# Minibinder variants against a glutathione transferase

The target was a glutathione transferase from Pentapetalae.

Target sequence: MQLLAESRAICRYISEKYASQGNIKLYGINPLEKASIEQWIEAESQSFNPPSGSLVFQLAFAPRMNIKQDEGLIKQSKEKLAKVLDVYDRRLGESRYLAGDDFTLADLSHLPNAQYLVNGTDVGELFTSRDNVGRWWEEISSRESWKKVVEMQSSSFPKS

Starting binder sequence: MKSVKFELAGKTIYVLSLKQIDEAIELIKKLYKEKAKNPNEDLPKLIMYLGGLKEVKDGIEKR

Every structure and binding outcome described here was computed, and none was measured.

## Helix 2 and the loop before helix 1

With P44K, the predicted association with the target deteriorated relative to the starting design. Binder P44, in helix 2, had rested against the rings of target F61 and Y116. The lysine variant could not be placed reliably, but a long, charged side chain probably suited this aromatic patch less well than compact proline.

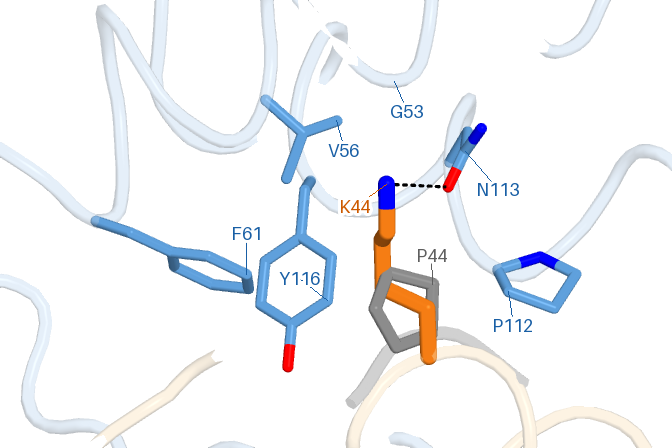
P44K near target F61, P112 and Y116, with the old side chain gray, the new one orange and target residues blue. In every panel, a dashed line is a polar contact in that particular model; the text follows the consensus of the predictions, so the two can differ.

When E55D was introduced, the modelled complex was far weaker. Binder E55, in helix 2, had formed a salt bridge with target R143 and a hydrogen bond to S145 while lying against F103 and L108. No dependable pose emerged. Aspartate keeps the charge but is one methylene shorter, suggesting that reach mattered.

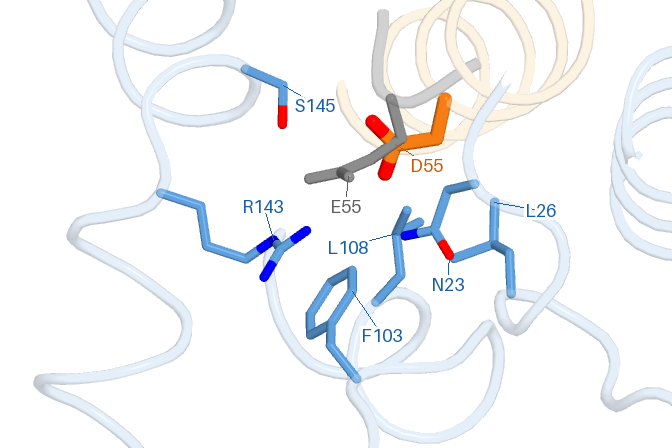
E55D overlaid on the earlier pose, with target F103, L108, R143 and S145.

S17F was predicted to be detrimental to binding. Binder S17, in the loop before helix 1, had made a backbone hydrogen bond to target Y18. Phenylalanine could in principle keep that bond, so its bulk may have disturbed the loop, although the candidate's placement was too uncertain to tell.

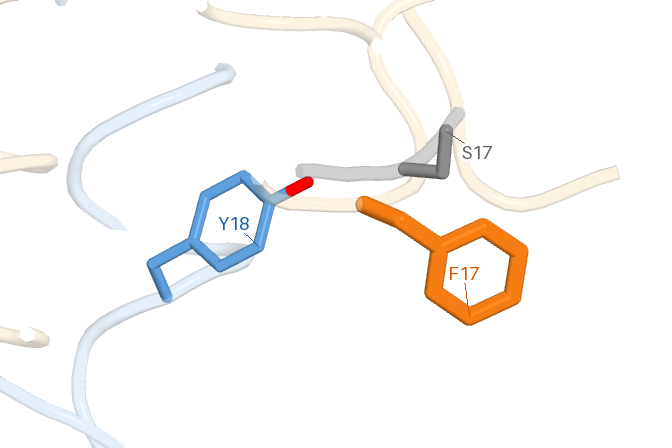
S17F beside target Y18.

## The far end of helix 2 and accompanying positions

The computed effect of L16K, L50F and I60Q together was a reduction in binding. Binder loop residue L16 had grazed target K17 and Y18; in helix 2, L50 had met target V149 and M152, and I60 target Y18, Q21 and G22. Repulsion from K17 or altered nonpolar packing could have contributed, but the pose was unresolved and no mutation was isolated.

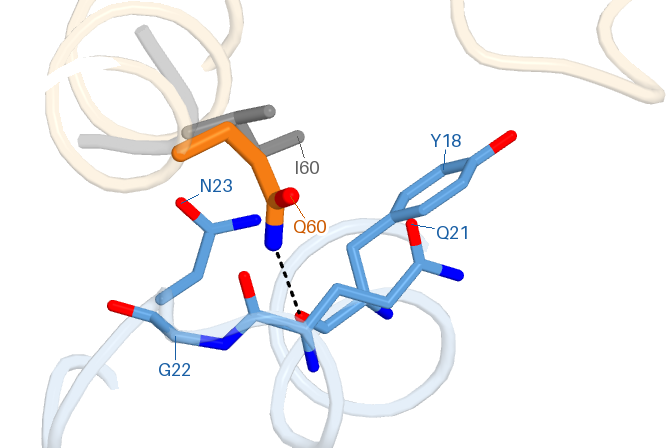
I60Q with target Y18, Q21, G22 and N23.

With M48I, L50F and I60N, the predicted association deteriorated sharply. Binder M48 had lain against target S109 and P112. This candidate put a β-branched residue, a larger ring and a polar amide at packing positions of helix 2. It gave no trustworthy pose, and the loss could not be assigned to any one change.

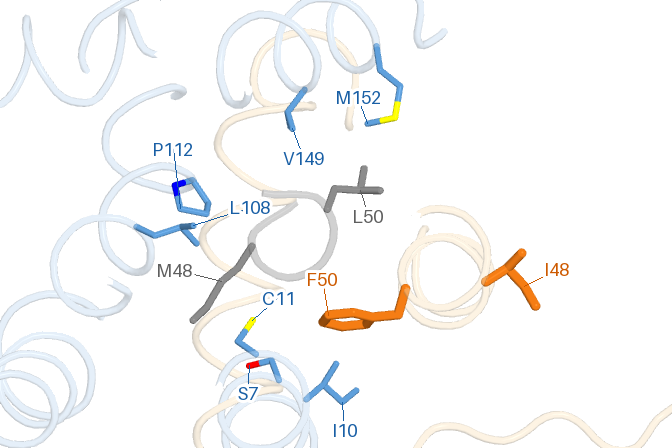
M48I and L50F overlaid on the earlier pose, with target L108, P112, V149 and M152.

When G59R was introduced, the modelled complex was weaker. Binder G59, late in helix 2, had only skimmed target Q21, G22 and N23. There may have been too little room for arginine, though its position could not be established.

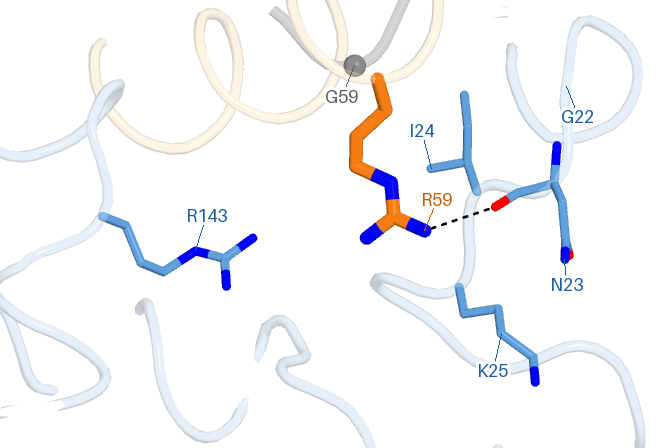
G59R near target G22, N23, K25 and R143.

## Helix 1 and the link to helix 2

N40L was predicted to be strongly detrimental to binding. Binder N40, in the loop between the helices, had made only marginal contact with target F57 and F61, which did not explain so large a loss. The variant had no reliable pose; asparagine may have supported a turn that leucine could not.

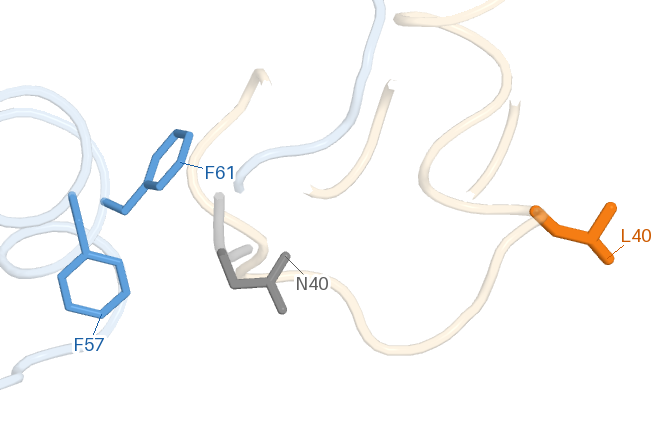
N40L overlaid on the earlier pose, with target F57 and F61.

The computed effect of A36Y was a large reduction in binding. Binder A36, at the end of helix 1, had hydrogen-bonded through its backbone to target R64. A bulky ring may have obstructed that close approach, although the new arrangement remained uncertain.

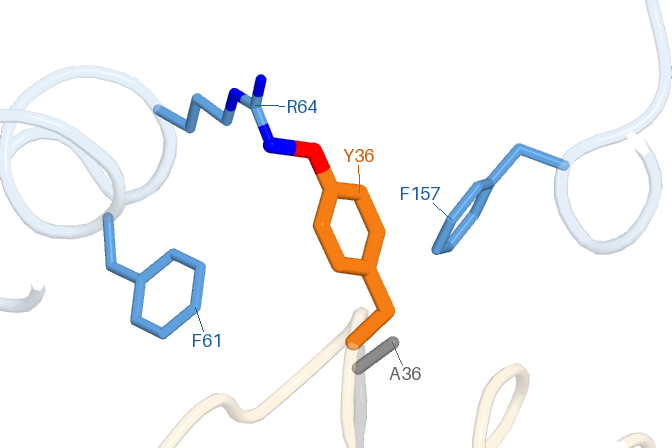
A36Y with target F61, R64 and F157.

With L18F, D42I and V56L, the predicted association deteriorated greatly. Binder L18, in helix 1, had touched target Y18; in helix 2, V56 had met target I14 and Y18, while D42 had no consistent partner. Larger side chains may have crowded Y18, but no pose was dependable and the mutations were not tested separately.

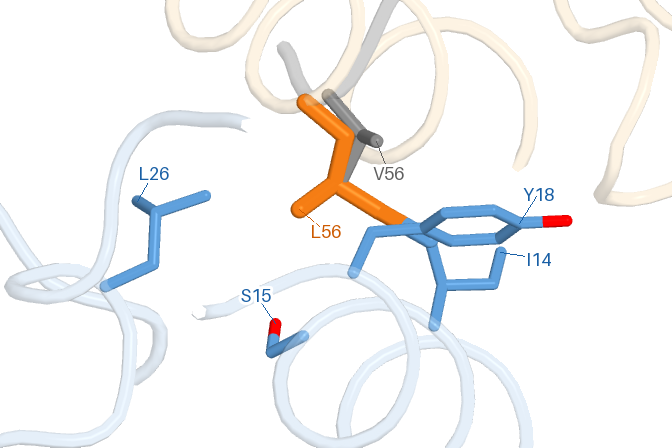
V56L with target I14, S15, Y18 and L26.

## Strand 1 and the loop facing target Y13

When F6I was introduced, the modelled complex was weaker, and the starting sequence remained the best design so far. Binder F6, in strand 1, had covered target I10 and Y13. The variant could not be positioned with confidence; isoleucine, though hydrophobic, probably could not replace the ring's broad surface.

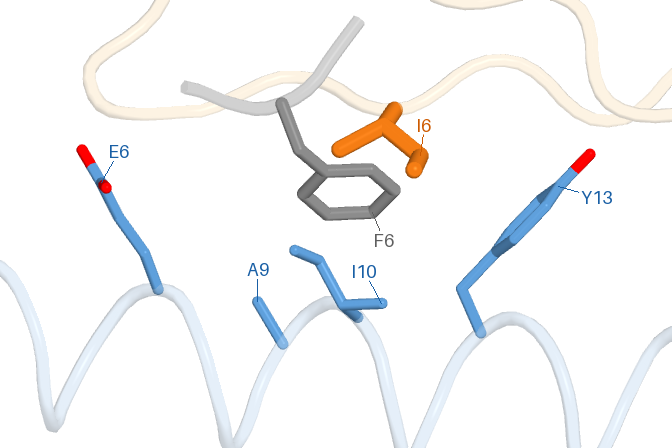
F6I overlaid on the earlier pose, with target E6, A9, I10 and Y13.

L16D was predicted to benefit binding and was carried forward. Where leucine had only brushed target K17 and Y18, binder D16 lay against K17, formed a salt bridge with it and hydrogen-bonded to target Y13. Binder V15 also gained contact with target I10 and a backbone hydrogen bond to Y18. These gains apparently outweighed the packing lost between binder L18 and target Y18, and between binder I60 and target Q21.

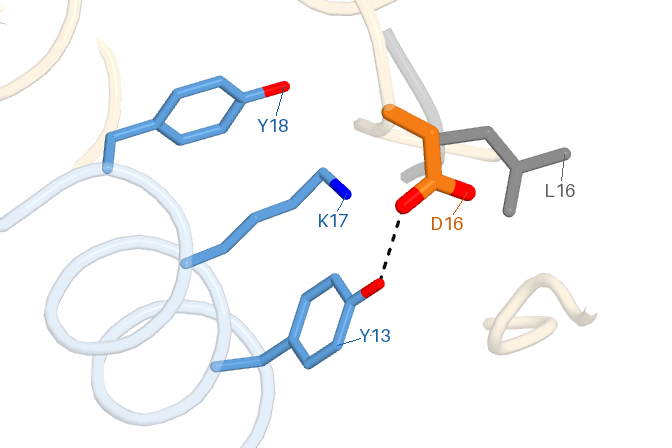
L16D with target Y13, K17 and Y18.

## The first turns of helix 2

The computed effect of M48S, judged against the best design so far, was about neutral, and it was not kept. Binder M48 had by then rested on target L108 and S109, whereas serine only grazed S7, C11, L108 and P112. Gains elsewhere, including a backbone hydrogen bond from binder E7 to target E6, may have offset the lost packing.

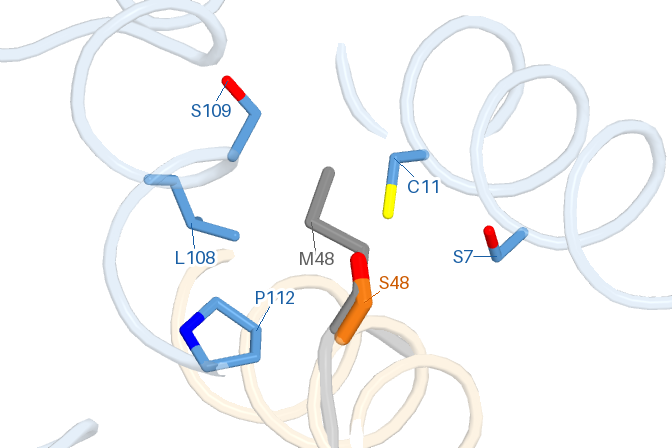
M48S with target S7, C11, L108, S109 and P112.

With L43K, the predicted association deteriorated. Like the leucine it replaced, binder K43 lay against target F61 and F157, but it also brought a positive charge close to target R64. Repulsion was a plausible cause of the loss.

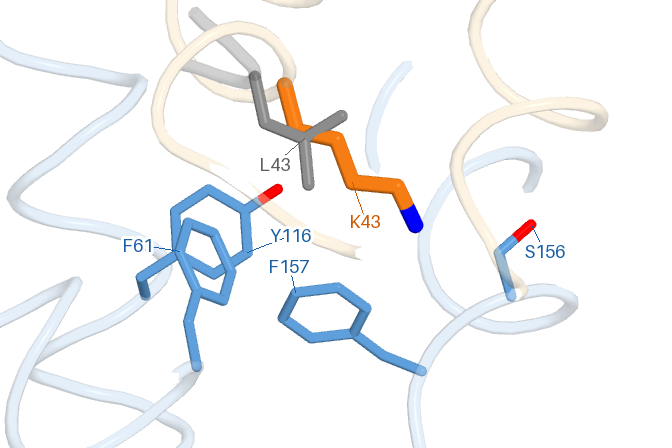
L43K with target F61, Y116, S156 and F157.

When L43R was introduced instead, the modelled complex was also weaker than the best design so far. Binder R43 kept contact with target F157, lost F61 and again sat near R64. Both results suggested that this site preferred an uncharged, hydrophobic side chain to a cation.

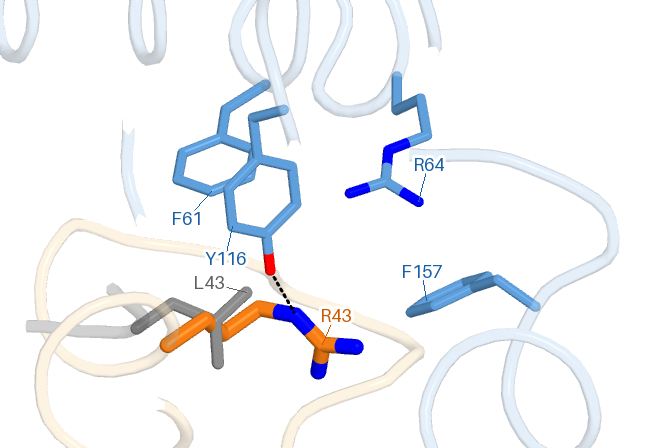
L43R with target F61, R64, Y116 and F157.

## The helices facing the target's C-terminal region

Y32S was predicted to be beneficial for binding and was retained alongside L16D. Binder Y32, in helix 1, had hydrogen-bonded to target Y116 and contacted M152, Q153 and S156; serine scarcely reached Q153. Binder I25, L43 and I47 gained packing with target M152, Y116 and F157, respectively, while binder P44 lost target Y116 and binder E55 its hydrogen bond to target S145. Removing the ring may have let the helices settle differently, since the local contacts alone did not explain the gain.

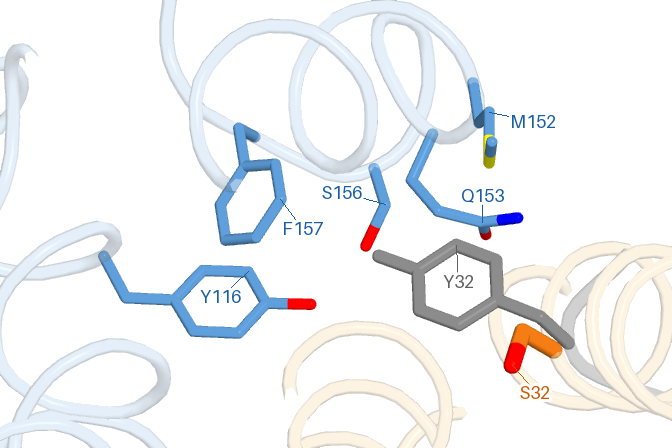
Y32S with target Y116, M152, Q153 and S156.

The computed effect of A36S was a reduction in binding. Binder A36 by then only brushed target S156, and serine found no steady partner. Despite gains at binder S32 and N40, binder L43 lost contact with target Y116, and binder P44 with target F61. Taken with A36Y, this suggested that alanine's small size and helical preference helped position the neighbouring segment.

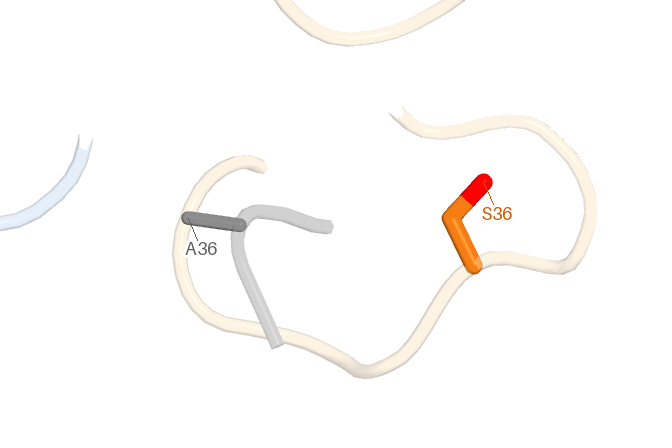
A36S with the old binder overlaid on the new pose and no target residue near enough to draw.

With L50V, the predicted association deteriorated severely. Binder L50 had contacted target V149 and Q153, while valine contacted V149 and M152. Farther away, binder V15 lost its contact with target I10 and its hydrogen bond to Y18, and binder D16 its packing against target K17. The shorter, β-branched residue may have shifted how the whole binder sat.

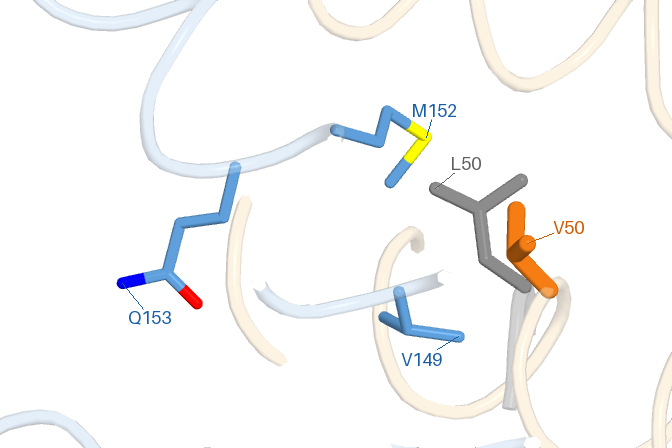
L50V with target V149, M152 and Q153.

## Helix 2 between the target's terminal regions

When I47L, Y49A and K54Y were introduced together, the modelled complex was tighter, and all three were kept. Binder L47 retained target P112 and Y116 but exchanged W146 and F157 for V149 and Q153. Binder Y49 had spanned target E6, S7 and I10, whereas alanine met only S7. Binder Y54 kept lysine's packing against target S145, K148 and V149, lost M152, and no longer put a positive charge beside K148. Relief of that repulsion may have helped, but no mutation could be credited alone.

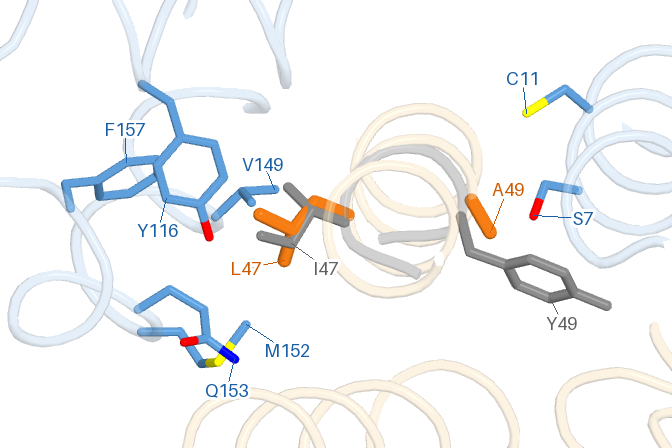
I47L and Y49A with target S7, Y116, V149, Q153 and F157.

K45A was predicted to benefit binding relative to the best design so far and was adopted. Like lysine, binder A45 contacted target L3 and L4 and made a backbone hydrogen bond to S7, so local contacts did not explain the gain. Elsewhere, binder L8 met target E6, binder P44 regained target Y116, and binder A36 recovered its backbone bond to target R64. A small, helix-favoring residue may have seated more easily against the target's leucines.

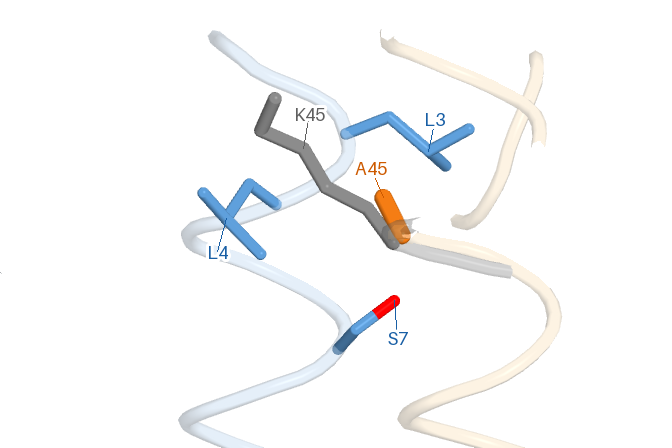
K45A with target L3, L4 and S7.

## The whole interface

The best design overall carried L16D, Y32S, K45A, I47L, Y49A and K54Y. It was predicted to bind far better than the start, and its interface was modelled with confidence.

Final binder sequence: MKSVKFELAGKTIYVDSLKQIDEAIELIKKLSKEKAKNPNEDLPALLMALGGLYEVKDGIEKR

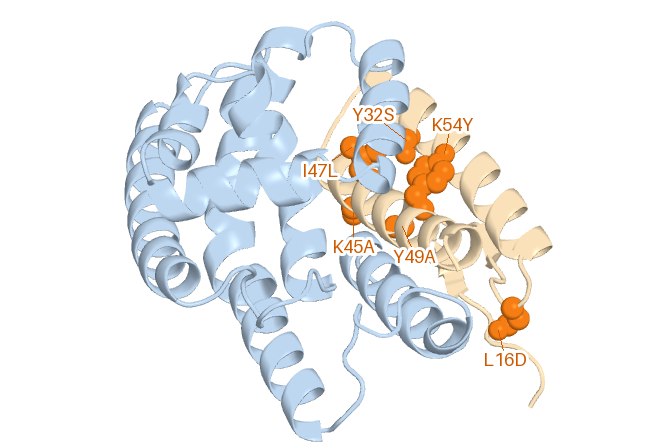
The final complex, with the target pale blue, the binder pale orange and side chains that differ from the start as orange spheres.

The predictions favored a binder that combined nonpolar packing with well-placed acids: aspartate at 16 for target Y13 and K17, and the full reach of glutamate at 55 for target R143 and S145. They also favored an aromatic ring at 6 against target I10 and Y13, leucine at 43 and proline at 44 against target F61 and Y116, and leucine over valine at 50. Small residues were preferred at binder S17, S32, A36, A45 and G59, as was asparagine at 40. Binder L47, A49 and Y54 were supported only as a set, while position 48 tolerated serine. The predictions disfavored positive charge at binder positions 43, 44 and 59, bulky rings at 17 and 36, and shortened side chains at 50 and 55.